The target is a bacterial antitoxin VbhA domain-containing protein, or possibly one domain of it: MSKDTKTPAPITDDERRKRQKAVDFARASVGLEGFKLSPECDALAVRYVNGEIEISEVIEGINEQAQRLPR

The starting design is a minibinder of 90 residues: SEEYARARATKVRTKDGNTFYIIEFIKDEDKAALIILKKDGTFHAVFSASDKRILEQFRTLVENLKNMSDEEVIKEVEEFIEEVRRLRRQ

Backbone model:
Amino acid sequence: MSKDTKTPAPITDDERRKRQKAVDFARASVGLEGFKLSPECDALAVRYVNGEIEISEVIEGINEQAQRLPR
Amino acid sequence: SEEYARARATKVRTKDGNTFYIIEFIKDEDKAALIILKKDGTFHAVFSASDKRILEQFRTLVENLKNMSDEEVIKEVEEFIEEVRRLRRQ
């Protein structure tokens, strides 16, 4: 079976590179402050860079992570 | 040592009706890494600060973004980040 549905036109290599740089800089900035991205947040970032999800899903995931510590 | 920053996200709508997201990875009241993204993916910027005054100034800028066009938002954010980077290089 070929692909059921193509995602809307994948992000360009230039846009993917920009997303990668932004995520890399965020990781470095957090690391210099002595902190780490959570594994869940890091996974969202990877999918965002790859064009698999958009920013709205990243935002939702971030806020979901923040609420999991409290029940 | 293995502590994760708290993360939160804020949505701001400009005068043009377009949306920017501000993602903050926050530790204590004076340290943050900040990500600014336009919803359509055409703009993103990142910076960090460990200075309470700089973070408060950025929050004030964020409060004003709803009164700006998209172009004004991008210009103001880029100018703010450039100023922060200048201060860190001094």

The site includes a helical stretch of the target carrying A22, F25, A26, S29, V30 and E33, the loop from G34 to S38, and a further helical surface carrying I55, I59 and I62. The binder lays its strands against the helices and its N-terminal segment along the loop. All structures and outcomes here are computational predictions, untested by experiment. Each trial makes one or more swaps in the baseline, the best binder so far.

The first trial, A to L at position 33, is predicted to be helpful. On the binder's third strand, alanine only grazes target S29 and V30, whereas leucine rests against both and reaches E33. The larger side chain probably fills space left open beside the helix. The pose also shifts, bringing binder F43 onto target A22 and F25. L33 enters the baseline.

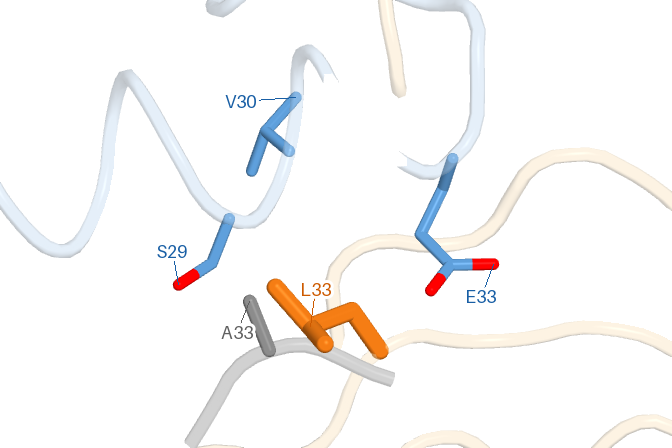
A to L at position 33, with the old side chain in gray, the new one in orange and target S29, V30 and E33 in blue. Throughout, dashed lines are the polar contacts of just the one model drawn; the text follows the consensus of the predictions, so the two can differ.

With A to V at position 5 and R to F at position 8, the modelled interface deteriorates. Valine keeps alanine's contact with target F35 and its backbone hydrogen bond to K36, adding V30 and L37. Phenylalanine meets target A66, where arginine only brushed I62 and N63. Binder L33, however, loses target V30, so valine may be competing for that surface, although neither swap is tested alone.

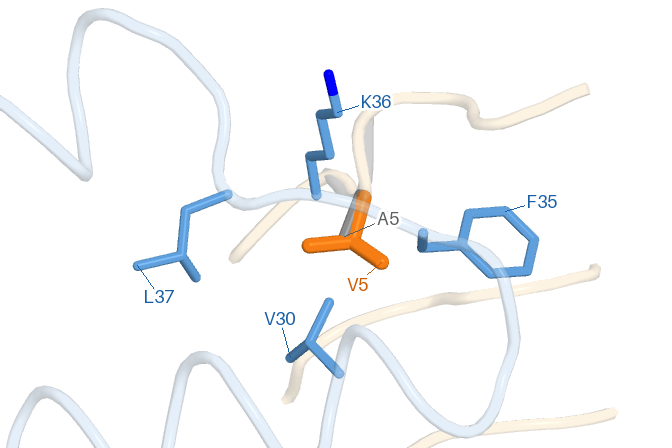
A to V at position 5, beside target V30, F35, K36 and L37.

Y to N at position 4 is predicted to be very harmful. In the binder's N-terminal loop, tyrosine lies across target K36, S38 and P39, while asparagine retains only S38. A short polar side chain apparently cannot replace the broad surface of the ring.

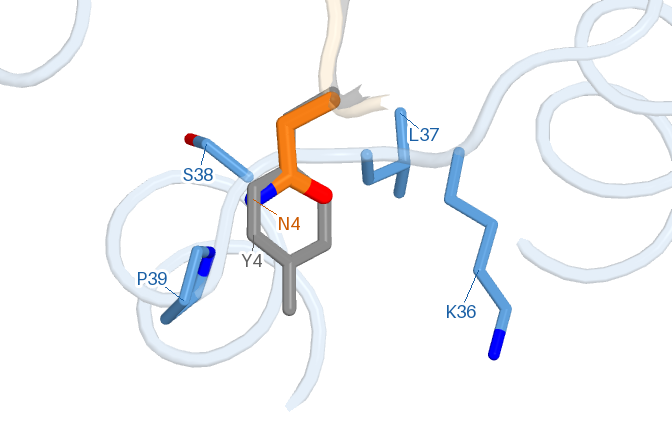
Y to N at position 4, with target K36 through P39.

The next trial combines R to L at position 6 with F to V at position 25, and it underperforms in silico. Leucine exchanges a glancing contact with target R71 for packing against L69. On the binder's second strand, phenylalanine spans target V30 and L37, but valine reaches only V30. Lost hydrophobic coverage is a plausible cause, though the swaps cannot be separated.

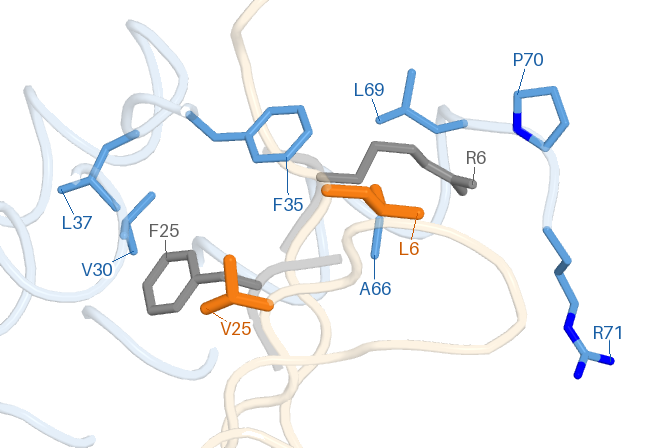
F to V at position 25 and R to L at position 6, with target residues including V30, L37, L69 and R71.

Swapping Y to Q at position 4, A to V at position 7 and L to N at position 33 makes the modelled interface deteriorate sharply. The binder can no longer be placed reliably, so its new contacts are unknown. Binder A7 had little contact to lose, which makes the polar replacements of the well-packed Y4 and L33 the likelier causes.

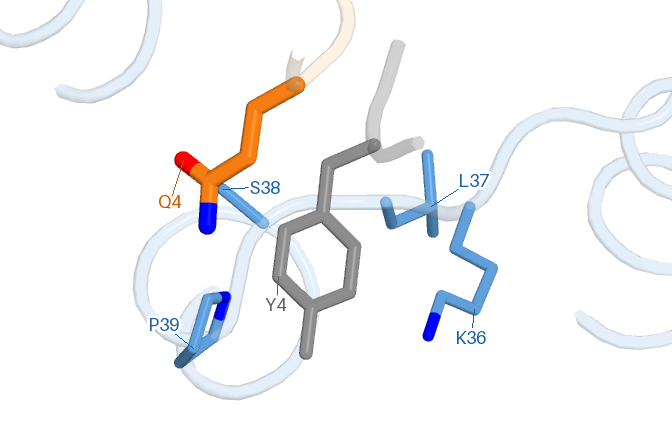
Y to Q at position 4, shown with target K36 through P39.

L to A at position 33, together with L to I at position 37, is predicted to be harmful. Either side chain at position 37 contacts target I55. Alanine at 33 touches target V30 and F35 but gives up S29 and E33, and binder F43 leaves target A22 and F25. This largely undoes the first trial's gains, consistent with a preference for leucine at 33.

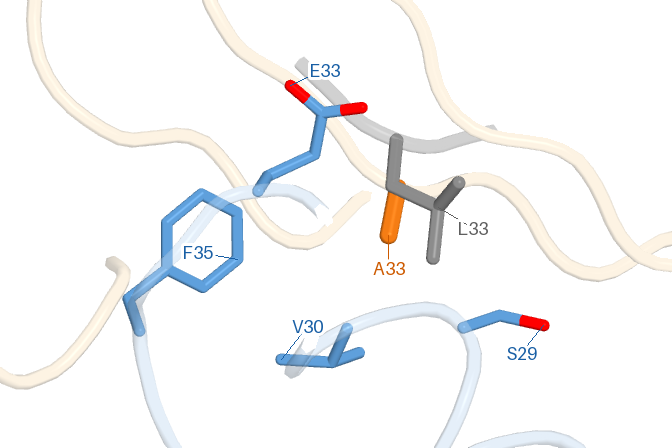
L to A at position 33, near target S29, V30, E33 and F35.

A design with K to R at position 31 and F to P at position 43 outperforms the baseline in silico. Neither residue at 31 holds a steady contact, and proline keeps target A22 while giving up target F25. Elsewhere, binder R6 gains target L69 and binder E2 loses target K36. These contacts do not readily explain the gain, though proline may stiffen its loop. Both swaps are carried forward.

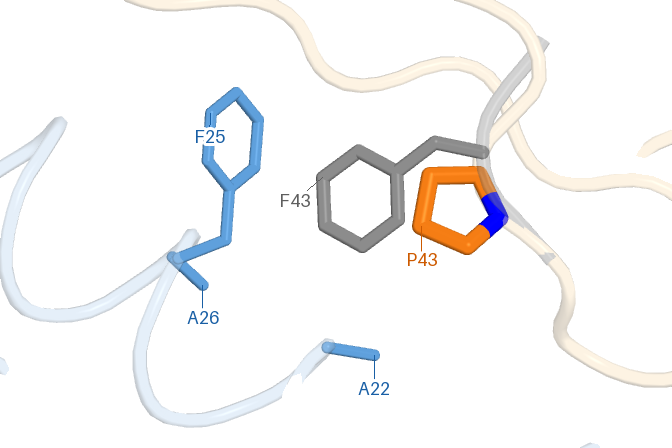
F to P at position 43, facing target A22, F25 and A26.

After I to T at position 26, K to R at position 27 and I to L at position 35, the modelled interface improves. Threonine grazes target F35, where isoleucine had no steady contact. Arginine keeps lysine's contact with target F35 but not its interactions with E33, which now forms a salt bridge with binder R31. Leucine at 35 adds target F25 to the existing contact with A26. Broader packing on the helix may contribute, but no single swap can be credited, and all three join the baseline.

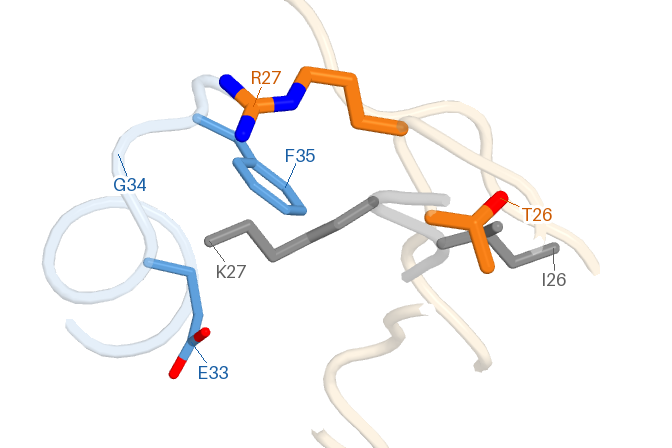
K to R at position 27 and I to T at position 26, with target E33, G34 and F35.

The combination of A to N at position 9, T to W at position 42 and S to N at position 48 underperforms badly in silico. Asparagine at 9 adds a hydrogen bond to target N63 but loses I62. Tryptophan meets target K21 and A22 instead of K18, and position 48 keeps its hydrogen bond to target E33. Binder Y21 and I23 also lose target I55 and I62, respectively, suggesting that the added polar contact does not repay the disturbed hydrophobic packing.

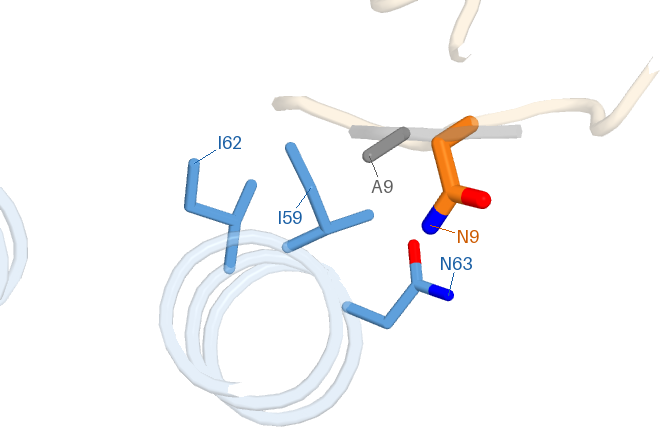
A to N at position 9, against target I59, I62 and N63.

R to K at position 31 is predicted to be harmless, with no clear gain. The salt bridge to target E33 gives way to lysine packing against target F35, and binder R27 gains a hydrogen bond to the backbone of target G34. The arrangements appear interchangeable, and the baseline keeps arginine.

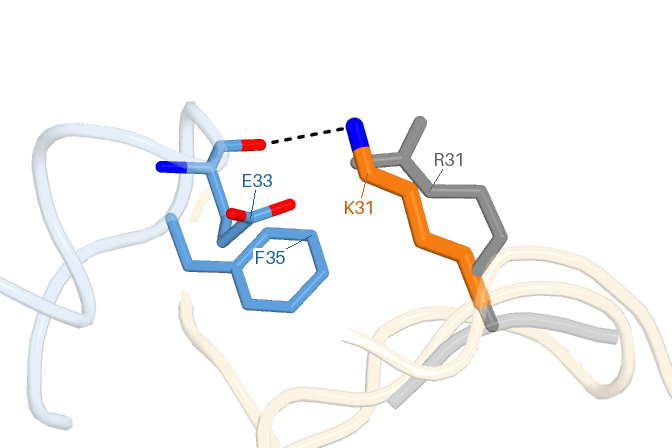
R to K at position 31, beside target E33 and F35.

K to D at position 38 and A to N at position 45 leave the modelled interface about as good as before. Neither position engages the target steadily, before or after. The salt bridge from binder R31 to target E33 again disappears without evident cost. Neither swap is retained.

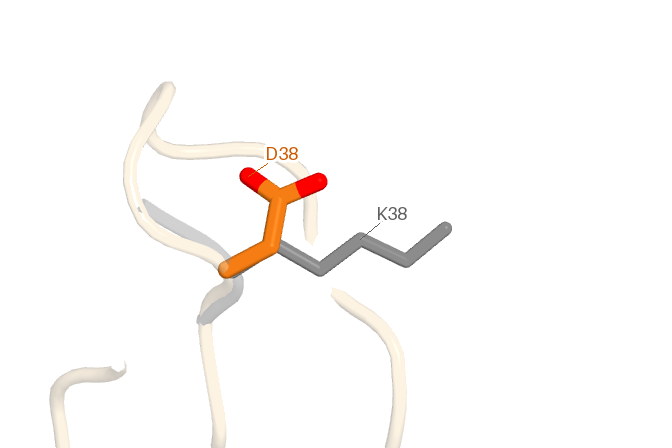
K to D at position 38, with no target residue near enough to draw.

Together, Y to L at position 4, A to L at position 7 and L to H at position 33 are predicted to be very harmful. Leucine at 4 loses target P39, while leucine at 7 presses against target L37, C41 and I62, where alanine made only light contact. Histidine keeps the packing partners of position 33 and adds a hydrogen bond to target S29. Despite the added contacts, the missing ring at 4, crowding at 7 or burial of a polar group at 33 could each be costly.

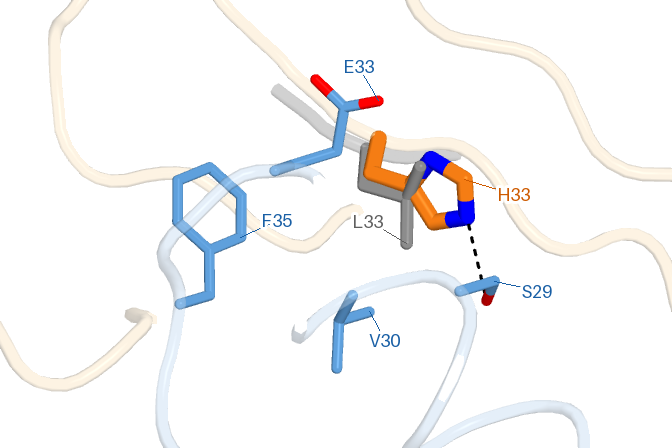
L to H at position 33, with target S29, V30, E33 and F35.

With G to L at position 41, the modelled interface deteriorates greatly. Glycine in this binder loop merely skims target A22, Y48 and I55. Leucine packs against the latter two, but the backbone hydrogen bond from binder D40 to target Y48 is lost. The loop probably relies on glycine's small size or conformational freedom to make that bond.

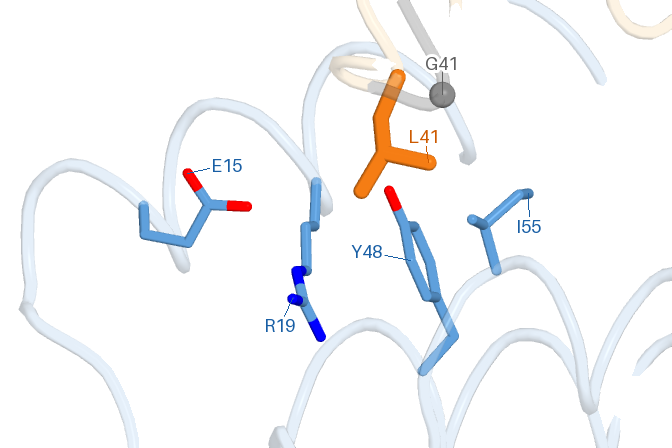
G to L at position 41, among target E15, R19, Y48 and I55.

A trial of L to Y at position 33 and P to I at position 43 underperforms in silico. Tyrosine forms a hydrogen bond to target S29 but loses V30, while isoleucine keeps target F25 and loses A22. Binder L35 also comes off target F25, and binder R31 loses its salt bridge. The new hydrogen bond seems not to compensate for poorer packing along the helix.

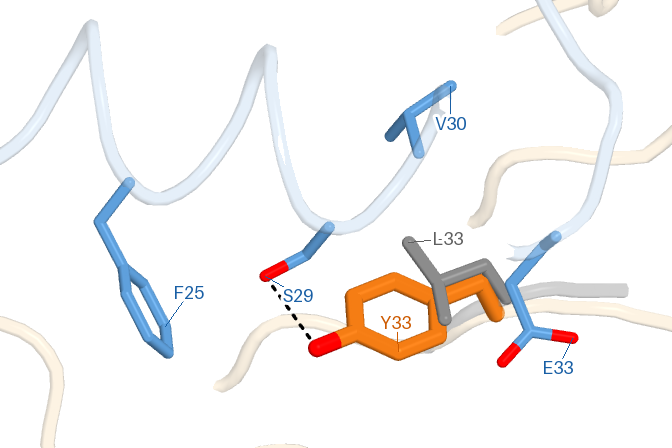
L to Y at position 33, alongside target F25, S29, V30 and E33.

Y to D at position 21, paired with R to Y at position 31, is predicted to be strongly harmful. Binder Y21 covers target I55 and I59, whereas aspartate retains only I59, and binder A9 loses target I62. Tyrosine at 31 replaces the salt bridge with a hydrogen bond to target E33 and packing on E33 and F35, while binder S48 loses its hydrogen bond. A charge placed against the isoleucines is the likelier problem, though it is not isolated.

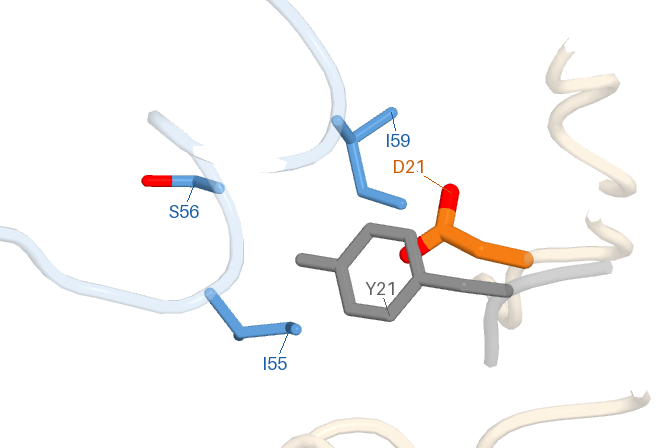
Y to D at position 21, opposite target I55, S56 and I59.

The modelled interface is next tested with Y to H at position 4, R to S at position 8 and T to E at position 42, and it deteriorates. Histidine retains tyrosine's partners, and position 8 remains marginal. Glutamate scarcely reaches target K18, against which threonine packed, despite the complementary charge. Binder A9 also loses target I62. Looser packing may be responsible, but the swap behind it is unclear.

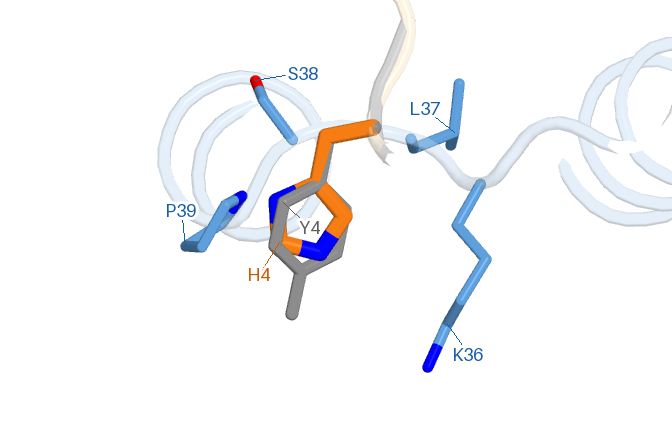
Y to H at position 4, next to target K36 through P39.

F to E at position 25 underperforms by a wide margin in silico. Glutamate abandons the ring's contacts with target V30 and L37 and only brushes K36, S38 and C41. The pose shifts, and although new contacts form elsewhere, binder Y4 loses target K36 and S38, and binder A5 loses target F35. Taken with the valine variant, this suggests that a large hydrophobic residue is needed here.

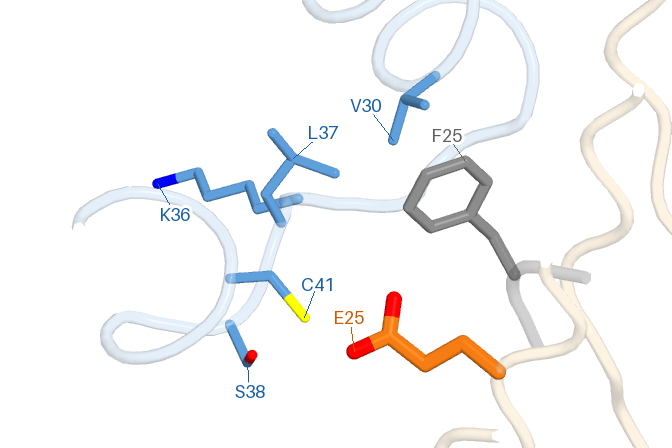
F to E at position 25, with target V30, K36, L37, S38 and C41.

S to G at position 48 is predicted to be harmless. Serine's hydrogen bond to target E33 is reduced to a passing contact, yet the design fares about the same, so that bond appears dispensable. The baseline keeps serine.

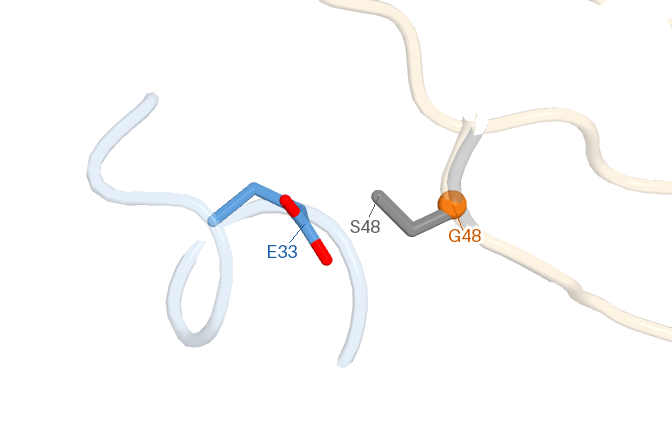
S to G at position 48, near target E33.

The best design overall comes from the eighth trial and carries T26, R27, R31, L33, L35 and P43. It far outperforms the starting design in silico, and its interface is predicted with confidence. Its sequence is: SEEYARARATKVRTKDGNTFYIIEFTRDEDRALLLILKKDGTPHAVFSASDKRILEQFRTLVENLKNMSDEEVIKEVEEFIEEVRRLRRQ

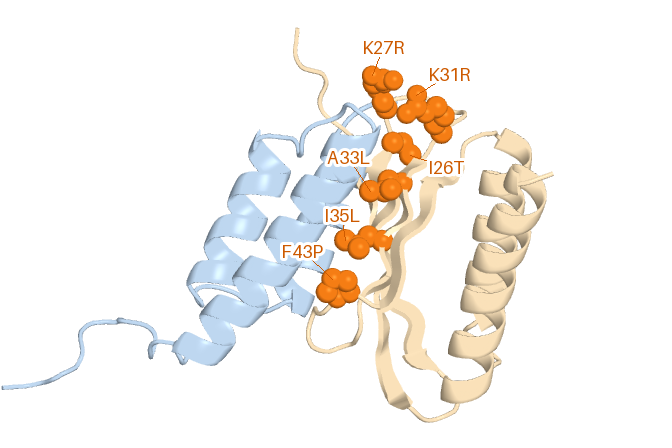
The final complex, with the target in pale blue, the binder in pale orange and the side chains that differ from the start as orange spheres.

The predictions favor a binder that covers this target's hydrophobic surfaces closely. Single swaps give the clearest evidence, supporting tyrosine at 4 across target K36, S38 and P39, phenylalanine at 25 against target V30 and L37, leucine at 33 against target S29, V30 and E33, and glycine at 41 beside target Y48. Combined swaps argue less directly for keeping binder A9 and Y21, which join binder I23 over target I55, I59 and I62, and for binder L35 and P43 over target A22, F25 and A26. Backbone hydrogen bonds to target K36, Y48 and N63 accompany this packing.

The polar contacts from binder positions 31 and 48 to target E33 appear individually expendable. What the predictions disfavor is shrinking the aromatic residues at 4 and 25, placing charged or polar groups against the hydrophobic patches, and adding bulk at 41. In these models, an added contact or hydrogen bond is no assurance of improvement when it disturbs the interactions already in place.